Engineer: The target is an integron-associated effector binding protein domain-containing protein from Ferroplasma sp. Type II: MRYLIDTDVKLIGLKSPDGPVSAGKTFDNLERKLLSLKGRKFYGLSKLEGDNLTYFACVKVQEEDASKLGLQEIVLPKGEYEREVIVDWEEHIDQISEQFEKMESKNIVDPQRFFVEYYRSRKELILMVPIK

The starting nanobody is: QVQLVESGGGSVQAGGSLRLSCAASGSTSNIFAMGWYRQAPGKQRELVAAILPGRLTSYADFVKGRFTISRDNAKNTVYLQMNSLKPEDTAVYYCKAIVRSPTSPYDFYDYWGQGTQVTVSS

Predicted starting complex, target first:
Amino acid sequence: MRYLIDTDVKLIGLKSPDGPVSAGKTFDNLERKLLSLKGRKFYGLSKLEGDNLTYFACVKVQEEDASKLGLQEIVLPKGEYEREVIVDWEEHIDQISEQFEKMESKNIVDPQRFFVEYYRSRKELILMVPIK
Amino acid sequence: QVQLVESGGGSVQAGGSLRLSCAASGSTSNIFAMGWYRQAPGKQRELVAAILPGRLTSYADFVKGRFTISRDNAKNTVYLQMNSLKPEDTAVYYCKAIVRSPTSPYDFYDYWGQGTQVTVSS
């Protein structure tokens, strides 16, 4: 469904050194650098930058100073997205990539913004595709 | 597990065309991205083209509109249409897939094909 993010979302996180292949280690590193995991909602962001597929492991910023934690500031830009929810996502992980492909057929993708995996709860995974 | 099989390589004269195919088999529903890489003798392997969810494509600068990547999801096959070939395009071309684990959303694996030779003569 079409979804409007009306204000930039400020995130902190880490760039995965080998794109998606090192994402698991990057989330582990992010968890170790955070002062607490309580209430933290994780984001996986991906896009093509030049010749590379880039992946970031992120959380929404709270009161932290990213540089003091050894983390980067990352902005999830405002704008229009195609948005879908996978309910009970831990039982449907094998559907994530297929769901992204289904979302592509509806609109022109904006190559300047991220594909988003937002792990909102243990029940809900939100997928977003940036659209023009 | 995903297996990748390239085909369509061969010899052509400069200015010619070739179409490479990469057929994926196995756990293909978890493919996150696919792409083509090439390696010329004495050089490092380099990205040629990639295709992501949302039909987003990316090309290395040296392609300059000559190559087109496409995907047939029904056959789990990715193509590289190569037009206006130049002698400097001579290389082994490899297909790569990035596959998400079916049980862990943060775990991704690279799979490579065996490569197919493209030779472009003057």

Where do they meet?

Analyst: CDR3 reaches target Phe27, Trp89, Glu117 and Tyr119, while CDR2 lies against target Leu48, Leu53 and Phe115. Numbering is sequential along each chain. All structures and outcomes here come from computational prediction, not from an assay.

Engineer: Binder Arg100 touches target Ile96 and forms a salt bridge with Glu117. Can R100K out-bind the start?

Analyst: No, it is predicted to fall far short, with no reliable binding pose. Lysine keeps the charge, so arginine's reach or forked tip probably matters.

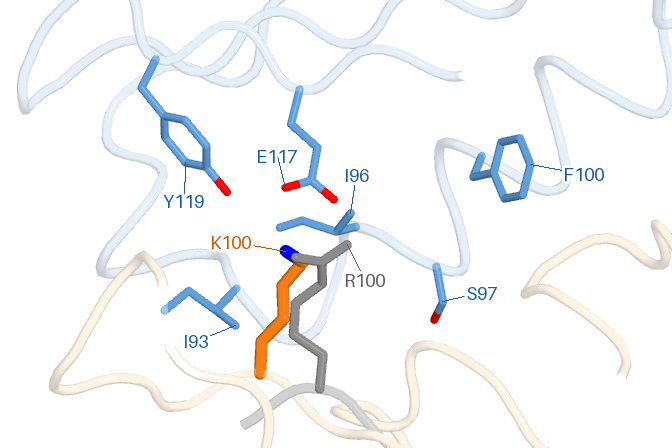
R100K near target Ile96 and Glu117, with the old side chain gray, the new orange and target residues blue. The close-ups each come from a single predicted structure, whose polar contacts are dashed; the text follows the consensus of the predictions, so the two can differ.

Engineer: Binder Ser58 touches target Leu48 and hydrogen-bonds to Gly50's backbone; binder Pro105 rests on target Trp89, Ile93 and Tyr119. Where does S58A+P105I stand?

Analyst: Far behind the start in predicted binding, without a convincing pose. The missing hydroxyl or the bulkier isoleucine could be responsible.

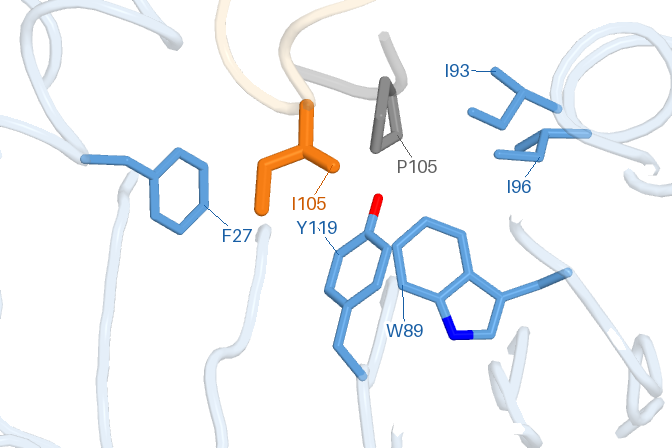
P105I overlaid on the earlier pose, near target Trp89, Ile93 and Tyr119.

Engineer: Binder Ala33 grazes target Leu53, and Phe108 covers target Pro20, Ala23 and Tyr55. Where does A33I+F108V land?

Analyst: Far below the start in the predictions, with its placement uncertain. Valine may underfill the ring's space, or isoleucine may crowd its neighbors.

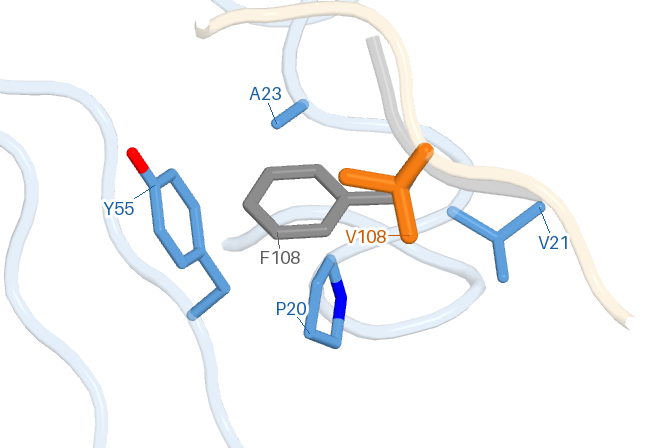
F108V near target Pro20, Ala23 and Tyr55.

Engineer: Binder Leu52 lies against target Leu48 and Leu53, while Pro102 skims target Ile93 and Asp94. Should I expect L52W+P102M to change binding?

Analyst: Expect it to stay intact. Tryptophan keeps both leucines and methionine reaches target Asp94, but binder Ser58 loses its contacts. Gains and losses may cancel, and neither mutation is kept.

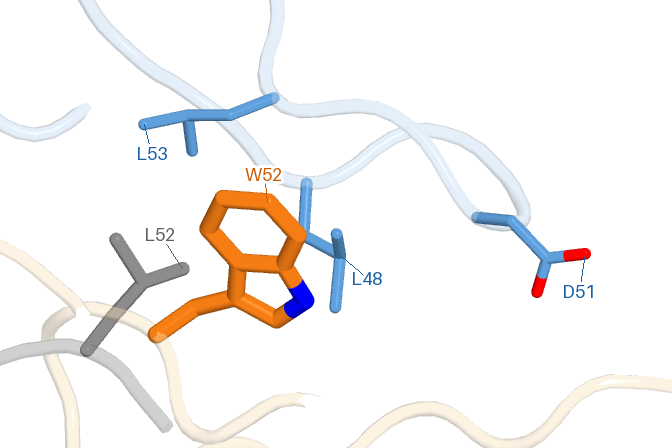
L52W near target Leu48 and Leu53.

Engineer: Binder Thr103 only brushes target Ile93. If I order T103K, should it bind better or worse?

Analyst: Worse; predicted binding drops. Lysine finds no lasting partner, and the contacts don't explain the loss.

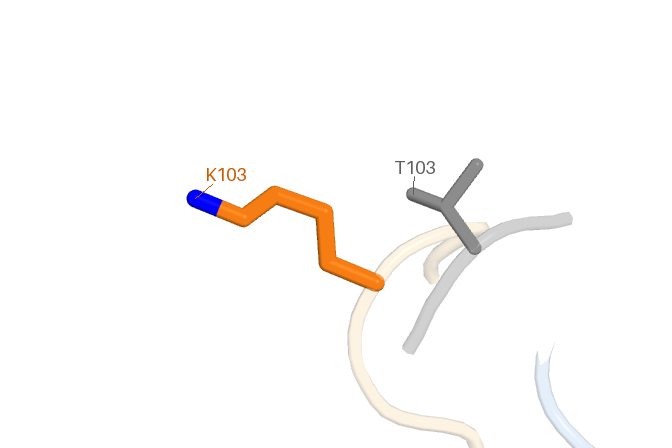
T103K, with the old binder overlaid on the new pose and no target residue near enough to draw.

Engineer: Binder Tyr106 touches target Phe27 and Tyr119 and shares a backbone hydrogen bond with Gly24. Binder Tyr109 has no stable partner. Evaluate Y106V+Y109I.

Analyst: Predicted affinity decreases sharply, and no dependable pose emerges. Shrinking residue 106 is a plausible cause, though the mutations aren't separated.

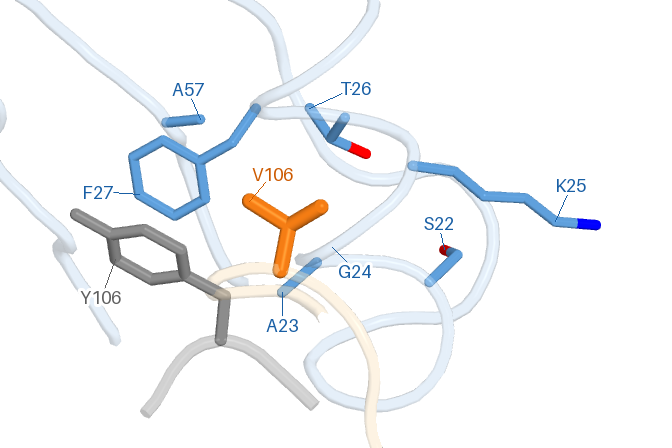
Y106V overlaid on the earlier pose, near target Gly24 and Phe27.

Engineer: Can Y106R, replacing that same tyrosine, out-bind the start?

Analyst: Yes, by a large predicted margin, making it the current lead. Arginine keeps the target Gly24 and Phe27 contacts and trades Tyr119 for a salt bridge with Glu31. Its long stem and charged tip plausibly suit this spot, though that doesn't make the charge essential.

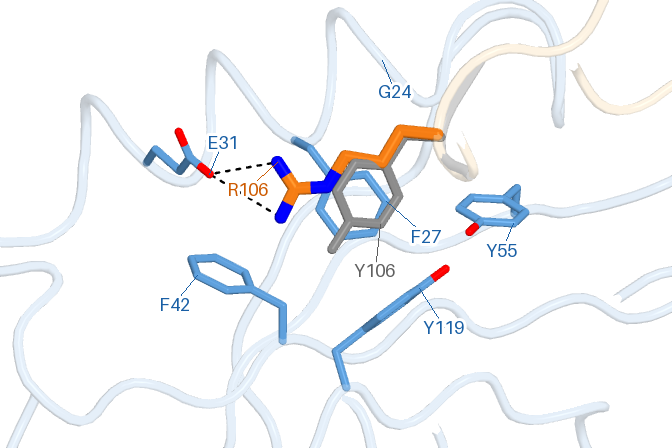
Y106R near target Gly24, Phe27 and Glu31.

Engineer: In this lead, binder Pro53 touches target Glu101, and Asp110 touches target Val21. Where does P53L+D110E stand?

Analyst: Ahead in predicted binding, so both carry forward. The new leucine spreads across target Ser97, Phe100, Glu101 and Phe115, while the glutamate hardly reaches Val21. Added hydrophobic packing may explain the gain, but the credit belongs to the pair.

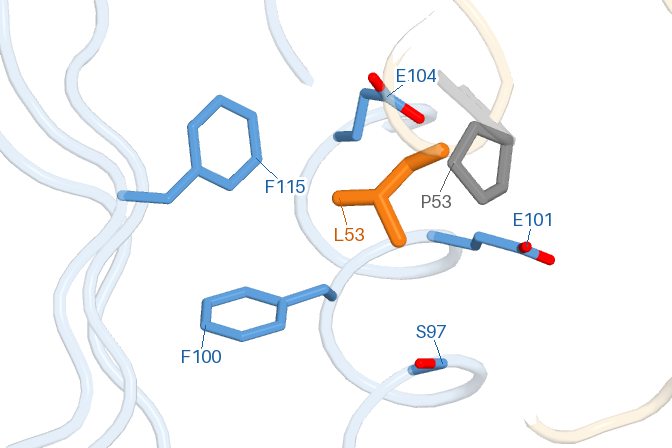
P53L near target Phe100, Glu101 and Phe115.

Engineer: Binder Ala33 grazes target Leu53. Binder Arg55 touches target Glu104 and Ser105, its backbone hydrogen-bonding to Glu104. Where does A33P+R55Q land?

Analyst: On par with the current lead in the predictions, and it isn't kept. Proline meets target Leu53, and glutamine bonds to the target backbone at Glu104, Asn107 and Val109. Packing lost elsewhere may offset this.

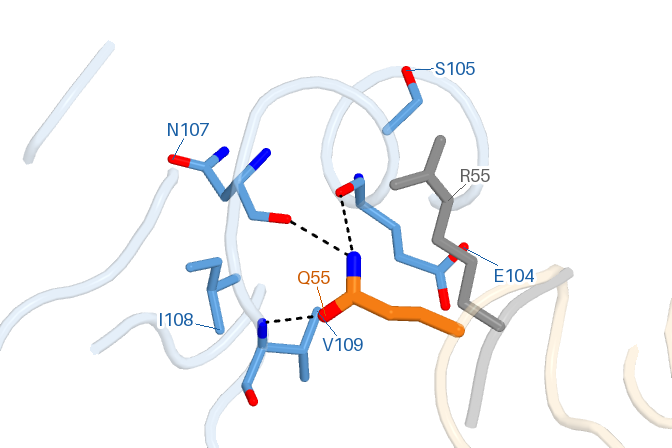
R55Q near target Glu104, Asn107 and Val109.

Engineer: Binder Ser101 skims target Ile93, and Pro105 still rests on target Trp89, Ile93 and Tyr119. Should S101H+P105T change binding or leave it intact?

Analyst: Leave it intact, as modelled, so the lead stays. Histidine remains peripheral, and threonine keeps proline's partners, probably because it is similarly compact.

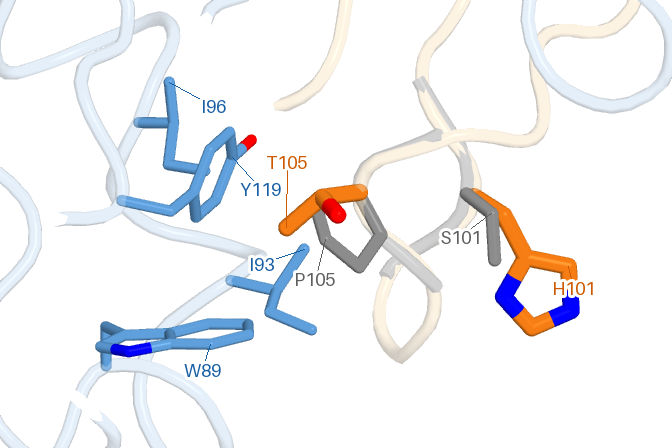
P105T and S101H near target Trp89, Ile93 and Tyr119.

Engineer: Binder Leu53 spans target Ser97, Phe100, Glu101 and Phe115. Does L53E bind better or worse?

Analyst: Worse; computed binding drops. Glutamate hydrogen-bonds to target Ser97 and still touches both rings, but a negative charge likely sits poorly against them, with acidic Glu101 nearby.

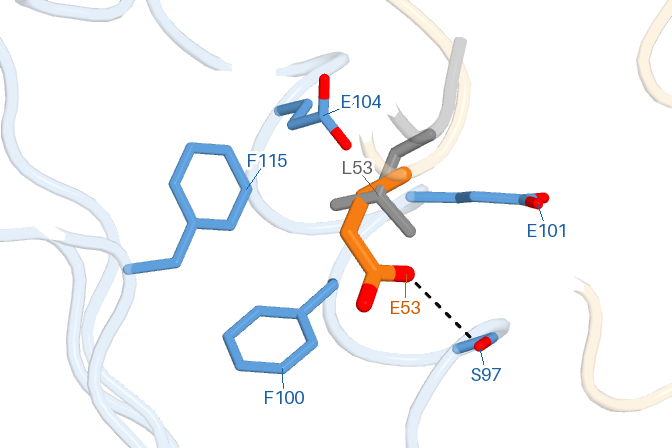
L53E near target Ser97, Phe100 and Phe115.

Engineer: Binder Phe32 contacts target Pro20, Ser46 and Leu53, while Ala50 just reaches target Leu48. Evaluate F32S+A50V.

Analyst: Predicted affinity decreases. Valine settles against target Leu48, and serine hydrogen-bonds to target Ser97, perhaps a poor exchange for the ring's packing.

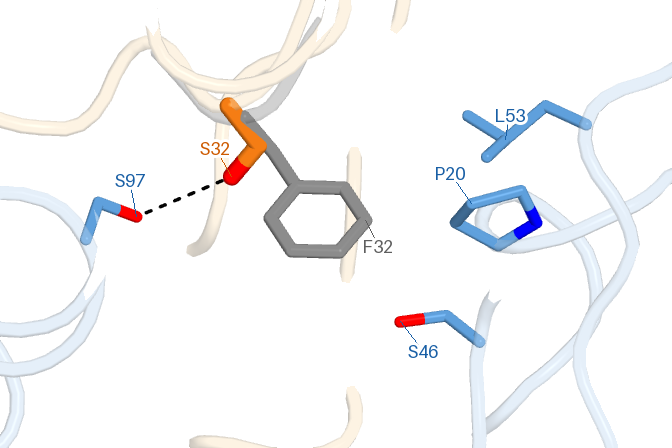
F32S near target Pro20, Leu53 and Ser97.

Engineer: Binder Ala33 grazes target Leu53, and Arg106 engages target Gly24, Phe27 and Glu31. Can A33E+R106H out-bind the current lead?

Analyst: No, it is predicted to fall far short. Histidine gains target Ala23 and a hydrogen bond to Tyr119 but lacks the salt bridge, while glutamate presses a charge against target Leu53. Either could hurt.

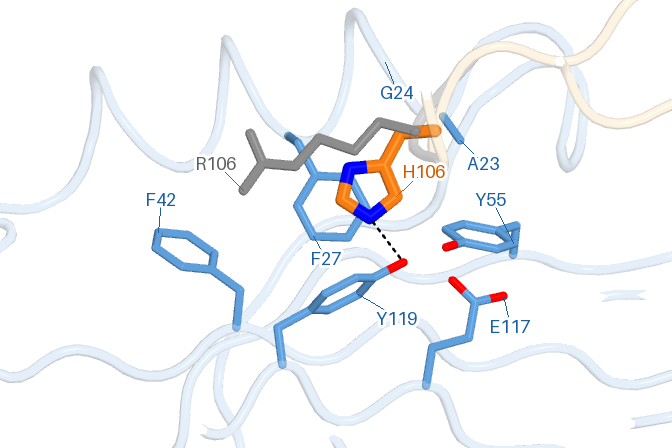
R106H near target Ala23, Phe27 and Tyr119.

Engineer: Binder Ser58 bonds to target Gly50's backbone, and Arg106 pairs with target Glu31. Where does S58T+R106S stand?

Analyst: Far behind in the predictions, with no trustworthy pose. Serine may be too short to replace arginine, or threonine's methyl may disturb the Gly50 bond.

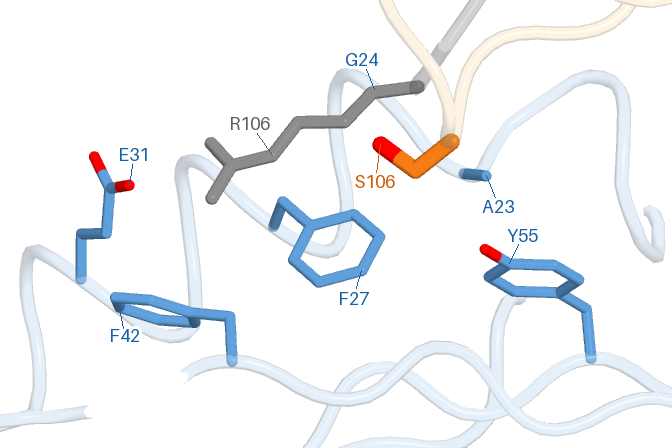
R106S overlaid on the earlier pose, near target Phe27 and Glu31.

Engineer: Binder Leu56 touches target Val109, Pro111 and Phe115, and Arg106 has the same partners as before. Where does L56H+R106N land?

Analyst: Below the current lead in predicted binding. Histidine touches target Leu48 and Pro111 but leaves Val109 and Phe115. Asparagine keeps target Gly24 and Phe27, trading Glu31 for a hydrogen bond to Tyr119. Losses at either position could contribute.

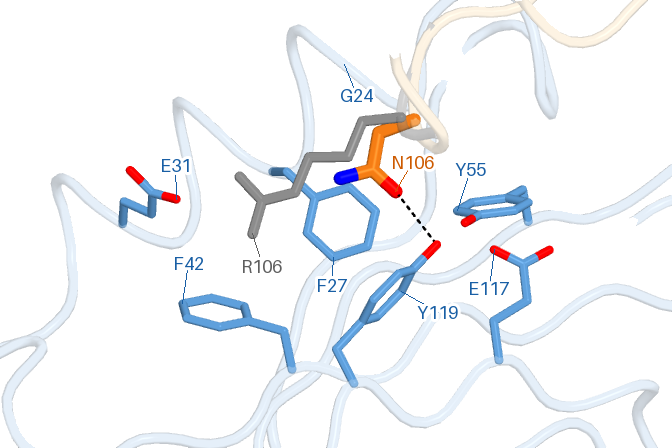
R106N near target Phe27, Glu31 and Tyr119.

Engineer: A50M+L56V replaces that same leucine and the alanine brushing target Leu48. Should I expect binding to change?

Analyst: Expect a change for the better; this becomes the current lead. Methionine lies against target Leu48 and Leu53, and valine adds Leu48 to the old leucine's partners. Together they probably cover this hydrophobic patch more fully. Binder Asn30 also gains hydrogen bonds to target Ile93 and Ser97.

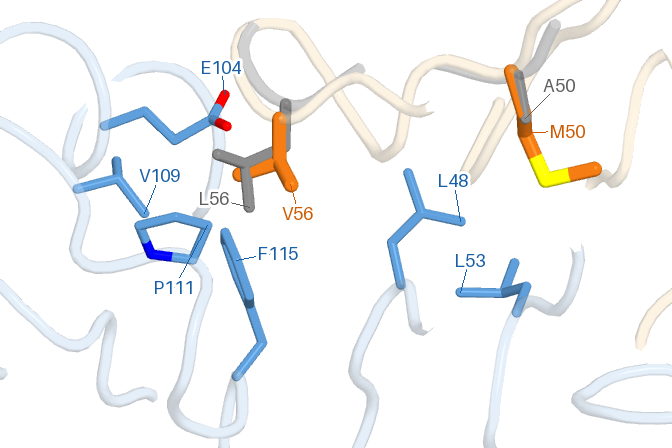
L56V and A50M near target Leu48, Leu53 and Phe115.

Engineer: Binder Pro105 meets target Trp89, Ile93 and Tyr119, and Arg106 meets target Gly24, Phe27 and Glu31. Does P105V+R106F bind better or worse?

Analyst: Neither; predicted binding is about the same, and the lead stays. Valine keeps proline's partners. Phenylalanine keeps target Gly24 and Phe27 and adds Tyr119, so packing from the pair may compensate for the lost salt bridge.

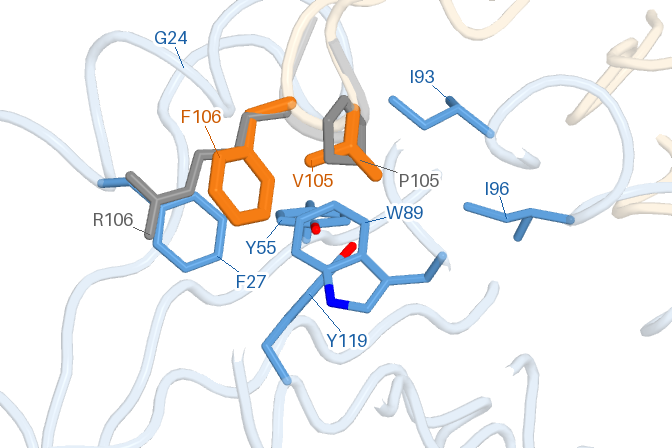
R106F and P105V near target Phe27, Trp89 and Tyr119.

Engineer: Which design is best overall?

Analyst: The variant with A50M+P53L+L56V+Y106R+D110E, confidently modelled and predicted to bind far better than the start: QVQLVESGGGSVQAGGSLRLSCAASGSTSNIFAMGWYRQAPGKQRELVAMILLGRVTSYADFVKGRFTISRDNAKNTVYLQMNSLKPEDTAVYYCKAIVRSPTSPRDFYEYWGQGTQVTVSS

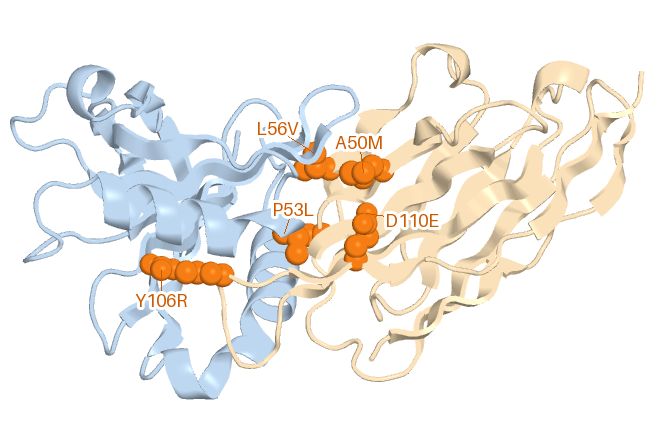
The final complex, target pale blue and binder pale orange, with side chains that differ from the start as orange spheres.

Engineer: What does this target want from a binder?

Analyst: In CDR3, the predictions favor Arg100 facing target Glu117 and a compact residue at 105 against target Trp89 and Ile93. At binder position 106 they favor arginine across target Phe27 and Glu31, though phenylalanine ties when paired with binder Val105. In CDR2 they favor hydrophobic side chains: leucine at 53 against target Phe100 and Phe115, and Met50 with Val56 around target Leu48.

They disfavor lysine at binder positions 100 and 103, and glutamate at 53. On evidence from paired mutations only, they also favor keeping binder Phe32, Ser58 and Phe108, and avoiding valine, serine, asparagine or histidine at 106.